The starting design was a nanobody (VHH) directed at a carboxymuconolactone decarboxylase family protein from Staphylococcus.

Target sequence: MTLIKLSELGETPYQQLLGHNEQLLQSWTTLAQTIEQNLHLQPKVVEEIRRMLAHQSGCSYCKSKGKPEGSKAQFNPKELTAIGFTEVYMTMGTNIPDYLFQELYKVMTDEEIIMLIAYIQFTECQQKFGALVQLEATD

Starting design: QLQLVESGGGLVQAGGSLRLSCTASGSSNPVGWFRQGPGKEREFVAYIAGYFDLIYYADSVKGRFTISRDNAKNTLYLQMNSLKSEDTAVYYCAAKNEAGWGSPVWGKGTRVTVSS

Computed backbone of the complex, before any changes:
């Protein structure tokens, strides 16, 4: 049971949660779009990472959008590096070994690395927000 | 609750070998080895990112140590060859925290002493 009544503003339950303040909904949505548009990763990789993070998050709504299901053969070395970085982050947090940045720099630019980190952090923020209010999965 | 039990530590002469094991009792598999030498902070040794088995090693152990795992036994291994006195440390395995973000679960540790 979601702990905060959803507003009438927004198309999804998550947006309706944010929609209690229209400026929050708009700014949040704009930031999310900026991050996703500048990742320079194929949508399959972006979605795989989102699903990985969701399944650790405690957010039932976020998890309801699917489990990570890709295989190693589907991804090229840059994509595998992004996925591997995400998994190590999920375990180690800010204690992630410096070696992971060396691996990132073999396949990514400064901008690509920053956008990947922004995506991971913003996705985690969104999922923790949903978990905090116990946002429920939709039918 | 996830619990991690390391084994395989001991006293060994320089140039020797040891094999460490870490067995998990929960739903998360162990994924990494770290160590803490005398008077030092805990440092990274080896990691196997379980999603696609991507493997990372600290430079100080590359070519000498090999990480592997047996998913059926929920066990992580570290084969340590050509041991040096600077490898003397307590070795810890790490696993993903079942309930939390960014805080690994650590084992109790197993001591490795390399004598010259």
């Amino acid at each position: 049971m979601t702990l905060i009544k959803l507003s009438e503003l927004g198309e999804t339950p998550y947006q309706q949660l944010l929609g209690h303040n229209e400026q929050l909904l708009q700014s949040w949505t704009t930031l999310a779009q900026t991050i996703e548009q500048n990742l320079h990763l194929q949508p399959k990789v972006v979605e795989e990472i989102r699903r990985m993070l969701a399944h650790q998050s405690g957010c039932s709504y976020c998890k309801s959008k699917g489990k990570p299901e890709g295989s190693k053969a589907q991804f090229n070395p840059k994509e595998l590096t992004a996925i591997g970085f995400t998994e190590v982050y999920m375990t180690m947090g800010t204690n992630i070994p410096d070696y992971l940045f060396q691996e990132l720099y073999k396949v990514m630019t400064d901008e690509e690395i920053i956008m990947l980190i922004a995506y991971i952090q913003f996705t985690e923020c969104q999922q923790k927000f949903g978990a905090l209010v116990q946002l429920e999965a939709t039918d | 609750q996830l619990q991690l039990v390391e084994s395989g530590g001991g006293l060994v002469q320089a140039g020797g070998s040891l094999r460490l094991s870490c067995t998990a009792s929960g739903s998360s598999n162990p994924v990494g080895w770290f160590r803490q030498g005398p008077g030092k902070e805990r440092e990274f040794v080896a990691y196997i990112a379980g999603y696609f088995d991507l493997i990372y090693y600290a430079d100080s152990v590359k070519g000498r140590f090999t990480i592997s795992r047996d998913n059926a036994k929920n066990t992580l291994y570290l084969q340590m060859n050509s041991l040096k006195s600077e490898d003397t440390a307590v070795y810890y395995c790490a696993a993903k925290n079942e309930a939390g973000w960014g805080s690994p679960v650590w084992g109790k540790g197993t001591r490795v002493t390399v004598s010259s």

All structures and effects on binding are computed estimates, presumably reasonable but not measured. Residues are numbered sequentially along each chain, not by an antibody scheme.

The binder lay across a largely helical surface. At the center, its Y47 touched target V88 and M92 and hydrogen-bonded to T91, while the backbone of binder G50 and Y51 hydrogen-bonded to target E87. Binder F52 sat between the target's G70–F75 stretch and its helical residues L80 and I83. Binder F34, P104 and W106 gathered around target M92, and binder W101 reached target E124 and K128. Each edit was made on the best design so far, called the template.

## Design 1: G100P

Binder G100, which only grazed target Q56, was replaced by proline. The design ranked far higher than the start and became the template. P100 rested against target loop residues S57 and G58. Binder W101 added contacts with target G58 and Q127, and binder K96 with target M90. Proline restricts the backbone, and probably held the binder loop in a shape that suited its neighbors.

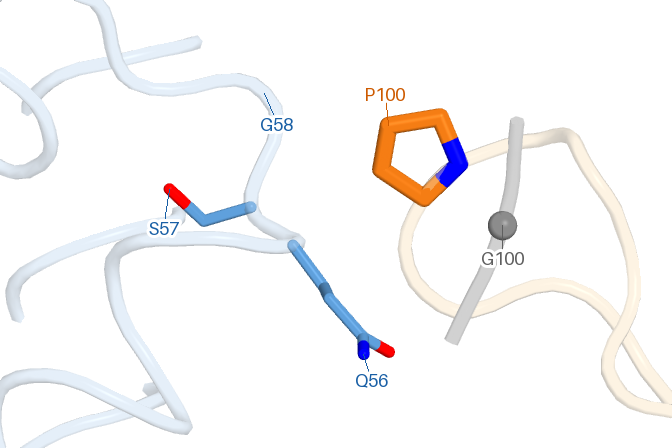
G100P beside target Q56, S57 and G58, with the old side chain in gray, the new one in orange and target residues in blue. Here and below, any dashes link polar atoms that lie close in one sampled model; the text counts only contacts that most of the models share.

## Design 2: G50N

Asparagine replaced binder G50, whose backbone hydrogen-bonded to target E87. Predicted binding was stronger, and the edit was carried forward. N50 kept the same bond, while binder A49 lost its contact with target E87. The contacts do not explain the gain, although a residue less flexible than glycine may have steadied the backbone.

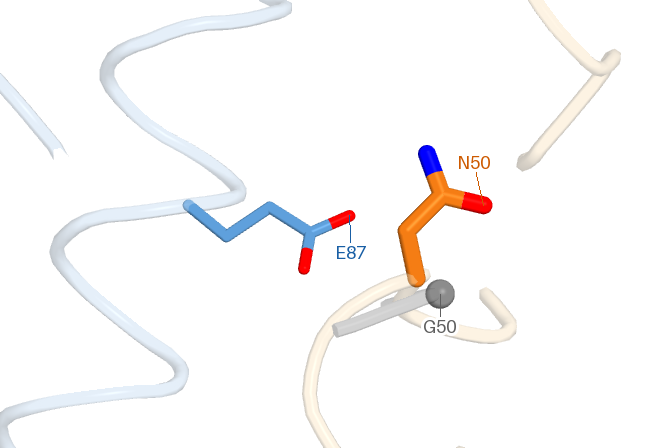
G50N beside target E87.

## Design 3: P100K

Binder P100, lying against target S57 and G58, was changed to lysine. The calculation disfavored the edit, and proline stayed. K100 found no stable partner, and binder W101 traded target S57 and Q127 for Y89 and M90. This suggests that the loop rearranged without the proline ring.

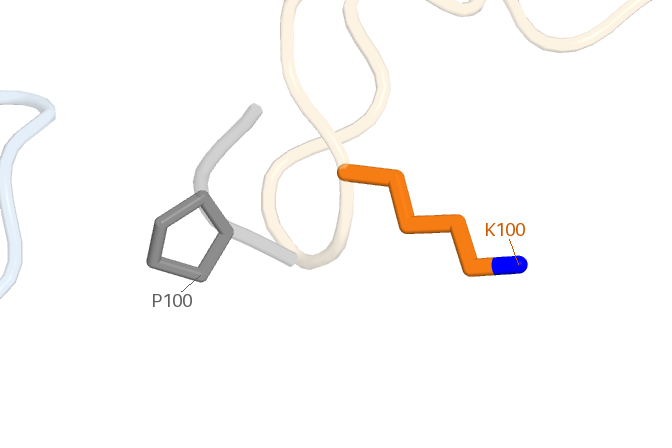
P100K, with the previous binder superimposed on the new pose and no target residue near enough to draw.

## Design 4: K96L

Binder K96 contacted target Q56, M90 and T91, and was exchanged for leucine. The design ranked far lower than the template. It could not be placed reliably on the target, so its contacts are unknown. Leucine may have lacked the reach or the charged tip suited to this partly polar site.

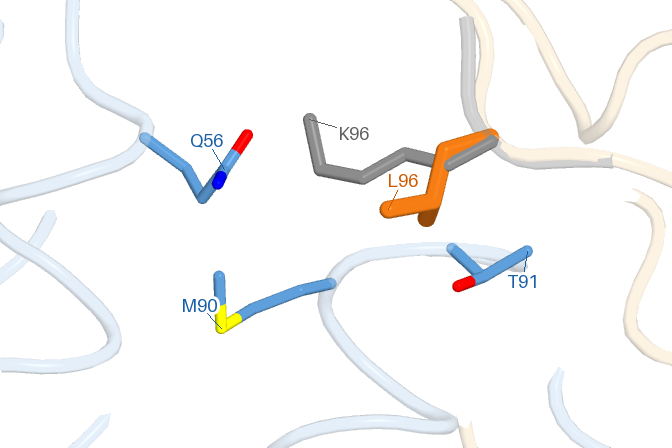
K96L superimposed on the earlier design's pose, with target Q56, M90 and T91.

## Design 5: A49R

Arginine was introduced at binder A49, which had only marginal contact with target E87. The modelled interface deteriorated sharply. R49 touched target G84 and formed a salt bridge with E87, but binder L54 lost contact with target L80. The charge pair apparently could not repay the cost of fitting a long side chain where a methyl group had been.

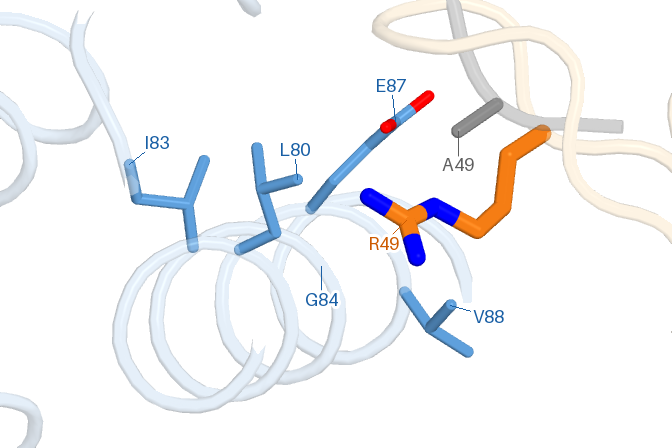
A49R among target L80, I83, G84, E87 and V88.

## Design 6: P100I

Isoleucine took the place of binder P100, next to target S57 and G58. This was predicted to diminish binding greatly. I100 made no lasting contact, and binder W101 left target S57 and Q127 for L53 and M90. A new backbone hydrogen bond between binder G102 and target M90 did not compensate. Proline's advantage therefore seemed to lie in its geometry more than its hydrophobicity.

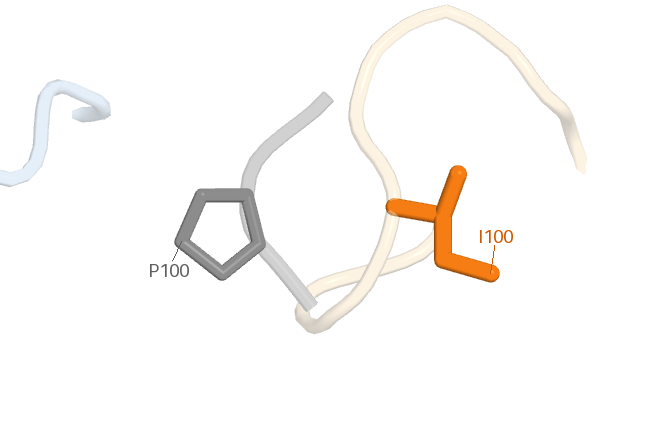
P100I, with the previous binder overlaid on the new pose and no target residue within drawing range.

## Design 7: Y47R

Binder Y47, which leaned on target V88 and hydrogen-bonded to T91, became arginine. Predicted binding was far weaker, and no dependable arrangement of the complex emerged. Arginine can donate hydrogen bonds, but its flexible, charged side chain was probably a poor substitute for an aromatic ring against valine.

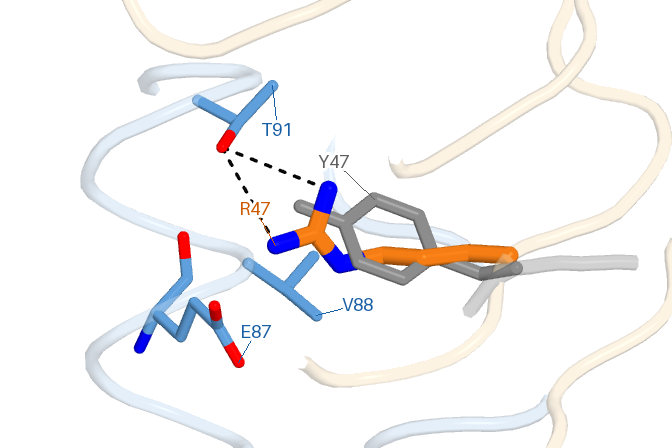
Y47R with target E87, V88 and T91.

## Design 8: Y47N

The same tyrosine, in contact with target V88 and T91, was changed to asparagine. The calculation strongly disfavored this design and left its placement uncertain. Since neither a long nor a short polar residue could stand in, the site plausibly needed tyrosine's combination of a broad ring and a hydroxyl group.

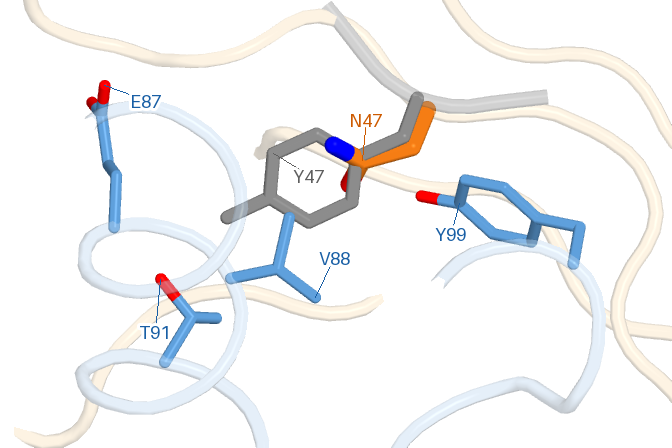
Y47N with target E87, V88, T91 and Y99.

## Design 9: A95Q

Binder A95, only just within reach of target T91, was replaced by glutamine. The design ranked far lower. Q95 had the same faint contact and no others changed, so the contacts offer no explanation. The larger side chain may have been hard to accommodate within the nanobody itself.

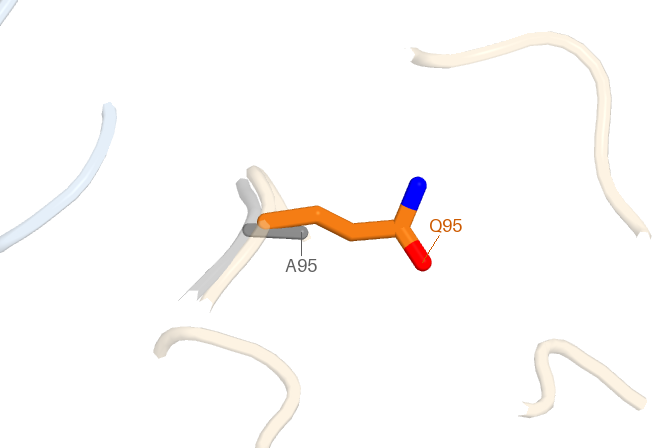
A95Q, with no target residue close enough to show.

## Design 10: Y51R

In the template, binder Y51 touched target M52, P68 and E87, and its backbone hydrogen-bonded to E87. It was changed to arginine. The modelled interface improved, and this design became the template. R51 preserved the backbone bond and the contacts with target M52 and P68, adding a salt bridge to E48 and a hydrogen bond to the G70 backbone. Its aliphatic stem probably did much of the ring's work while its charged tip engaged the polar groups nearby.

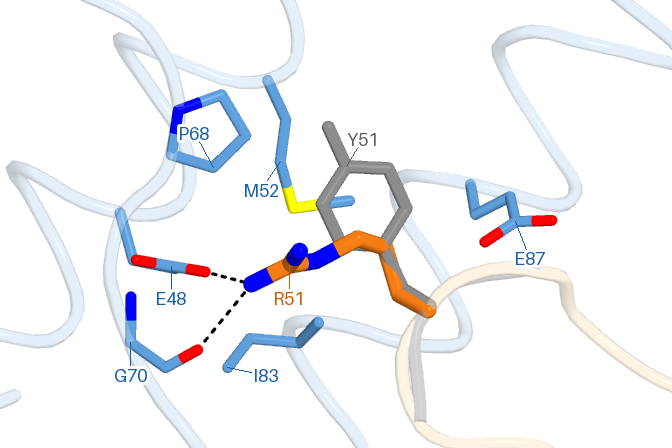
Y51R among target E48, M52, P68, G70, I83 and E87.

## Design 11: F52Y

Binder F52, nestled among target G70, S71, K72, F75, L80 and I83, was converted to tyrosine. Predicted binding was weaker. Y52 held most of these contacts but lost target G70 and K72. The added hydroxyl may have shifted the ring in a site better suited to a wholly nonpolar side chain.

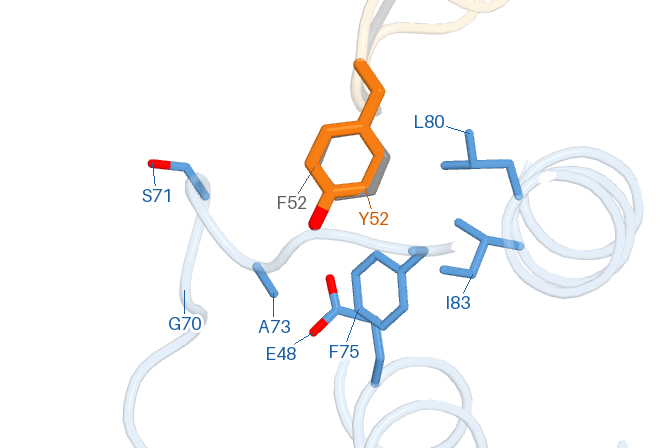
F52Y with target E48, G70, S71, A73, F75, L80 and I83.

## Design 12: W101N

Asparagine replaced binder W101, which spanned target loop residues S57 and G58 and helical residues E124, Q127, K128 and A131. The design ranked lower. N101 merely brushed target E124 and K128. Binder P100 also lost target S57 and G58, and binder K96 lost target M90, suggesting that the large indole helped seat the whole loop.

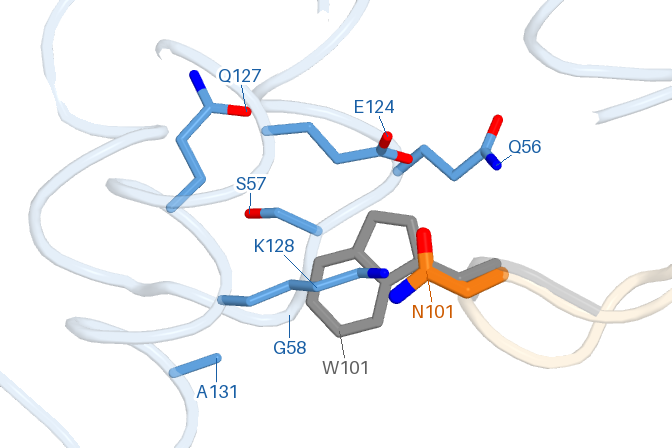
W101N with target Q56, S57, G58, E124, Q127, K128 and A131.

## Design 13: F52H

Histidine was substituted for binder F52 in the site lined by target F75, L80 and I83. The edit was predicted to diminish binding severely. H52 kept no consistent hold on the target, and new contacts elsewhere, such as binder Y47 with target M92, did not make up for it. The smaller, more polar ring was probably ill matched to the hydrophobic lining.

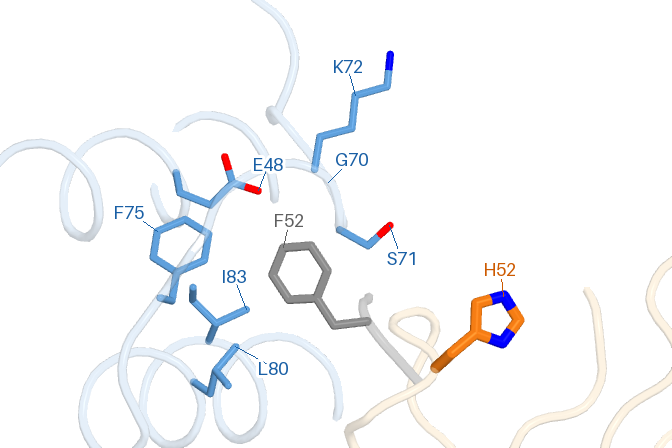
F52H with target E48, G70, S71, K72, F75, L80 and I83.

## Design 14: W101P

Binder W101, bridging the target's S57–G58 loop and the helix around Q127, was changed to proline. The modelled interface deteriorated. P101 made only glancing contact with target Q56, and binder K96 and P100 lost the same contacts as with asparagine. Rigidity, useful one position earlier, apparently could not replace tryptophan's broad surface.

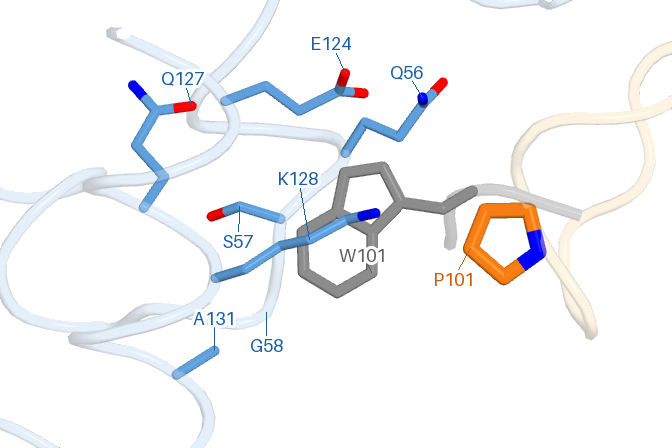
W101P with target Q56, S57, G58, E124, Q127, K128 and A131.

## Design 15: N50L

Leucine replaced binder N50, which met target E87 through a backbone hydrogen bond. Predicted binding was essentially unchanged, and the template kept asparagine. L50 made the same bond, and binder Y47 gained packing against target T91. This tolerance fits an interaction carried by the main chain.

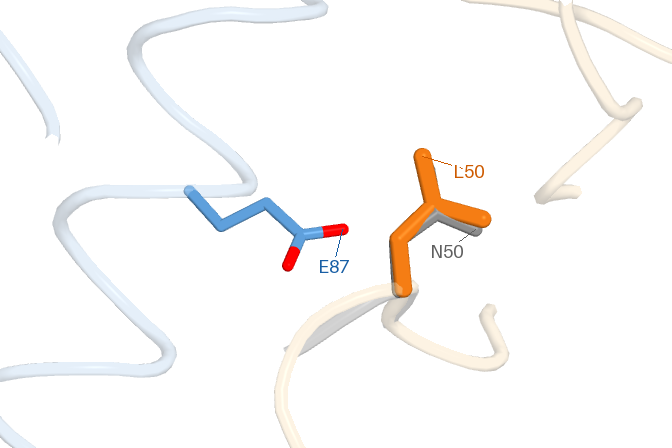
N50L beside target E87.

## Design 16: G102L

Binder G102, in slight contact with target T91, was changed to leucine. The design was disfavored by the calculation. L102 still only skimmed target T91, while binder P100 and W101 both lost target G58 and binder L54 lost target L80. Glycine's small size or backbone freedom may have allowed the neighboring residues to settle against the target.

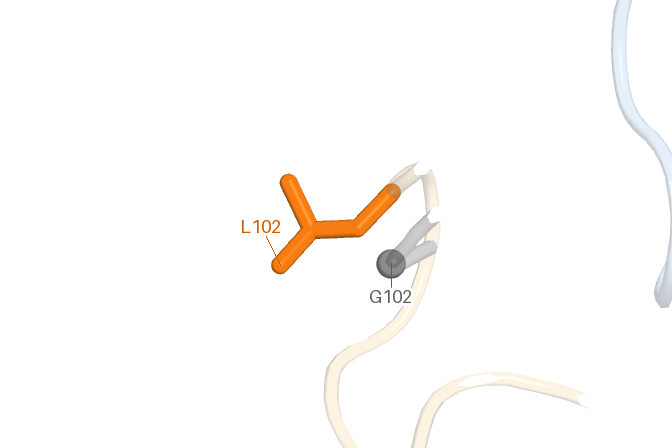
G102L, with no target residue near enough to appear.

## Design 17: N50S

Binder N50, with its backbone bond to target E87, was shortened to serine. The design ranked about level with the template, which was retained. S50 kept that bond and added another to target E87, while binder R51 lost contact with target M52. Asparagine, leucine and serine fared alike, so replacing glycine may have mattered more than the choice among them.

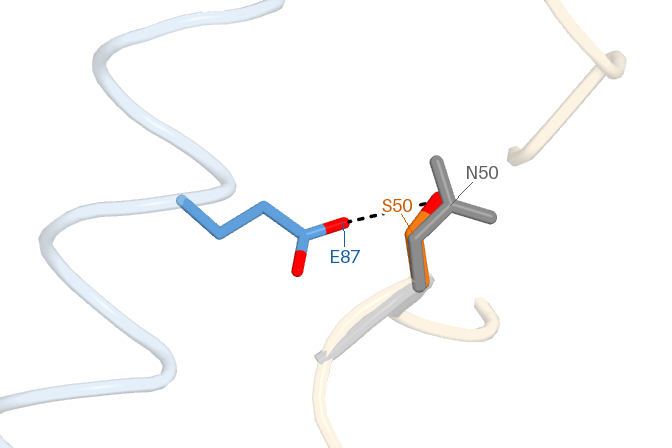
N50S beside target E87.

## The final design and what the target favors

The best design overall was design 10, G50N/Y51R/G100P. It ranked far higher than the start, and its interface was predicted with confidence.

Final sequence: QLQLVESGGGLVQAGGSLRLSCTASGSSNPVGWFRQGPGKEREFVAYIANRFDLIYYADSVKGRFTISRDNAKNTLYLQMNSLKSEDTAVYYCAAKNEAPWGSPVWGKGTRVTVSS

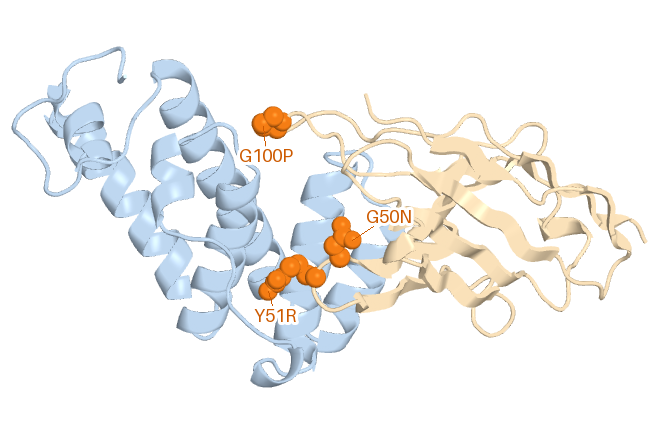
The whole final complex, with the target in pale blue, the binder in pale orange and the side chains of G50N/Y51R/G100P as orange spheres.

The predictions favored three aromatic anchors on the binder: tyrosine at 47 against target V88 and T91, phenylalanine at 52 among target F75, L80 and I83, and tryptophan at 101 between the target's S57–G58 loop and the E124–A131 helical stretch. They also favored arginine at binder position 51, paired with target E48, and lysine at 96, reaching target Q56, M90 and T91. Binder F34, F44, P104 and W106 covered the patch formed by target M92, P97 and Y99, although no edit tested them.

Elsewhere, backbone shape appeared to matter most. The calculation preferred proline at binder position 100 and glycine at 102, flanking the tryptophan. At position 50, whose backbone bonded to target E87, asparagine ranked above glycine, and leucine or serine served about as well.

The predictions argued against large side chains in place of binder A49 or A95, more polar rings at 52, polar nonaromatic residues at 47, leucine at 96 and small residues at 101. A new salt bridge or hydrogen bond was not enough on its own: added polar contacts were favored where the surrounding packing was largely preserved.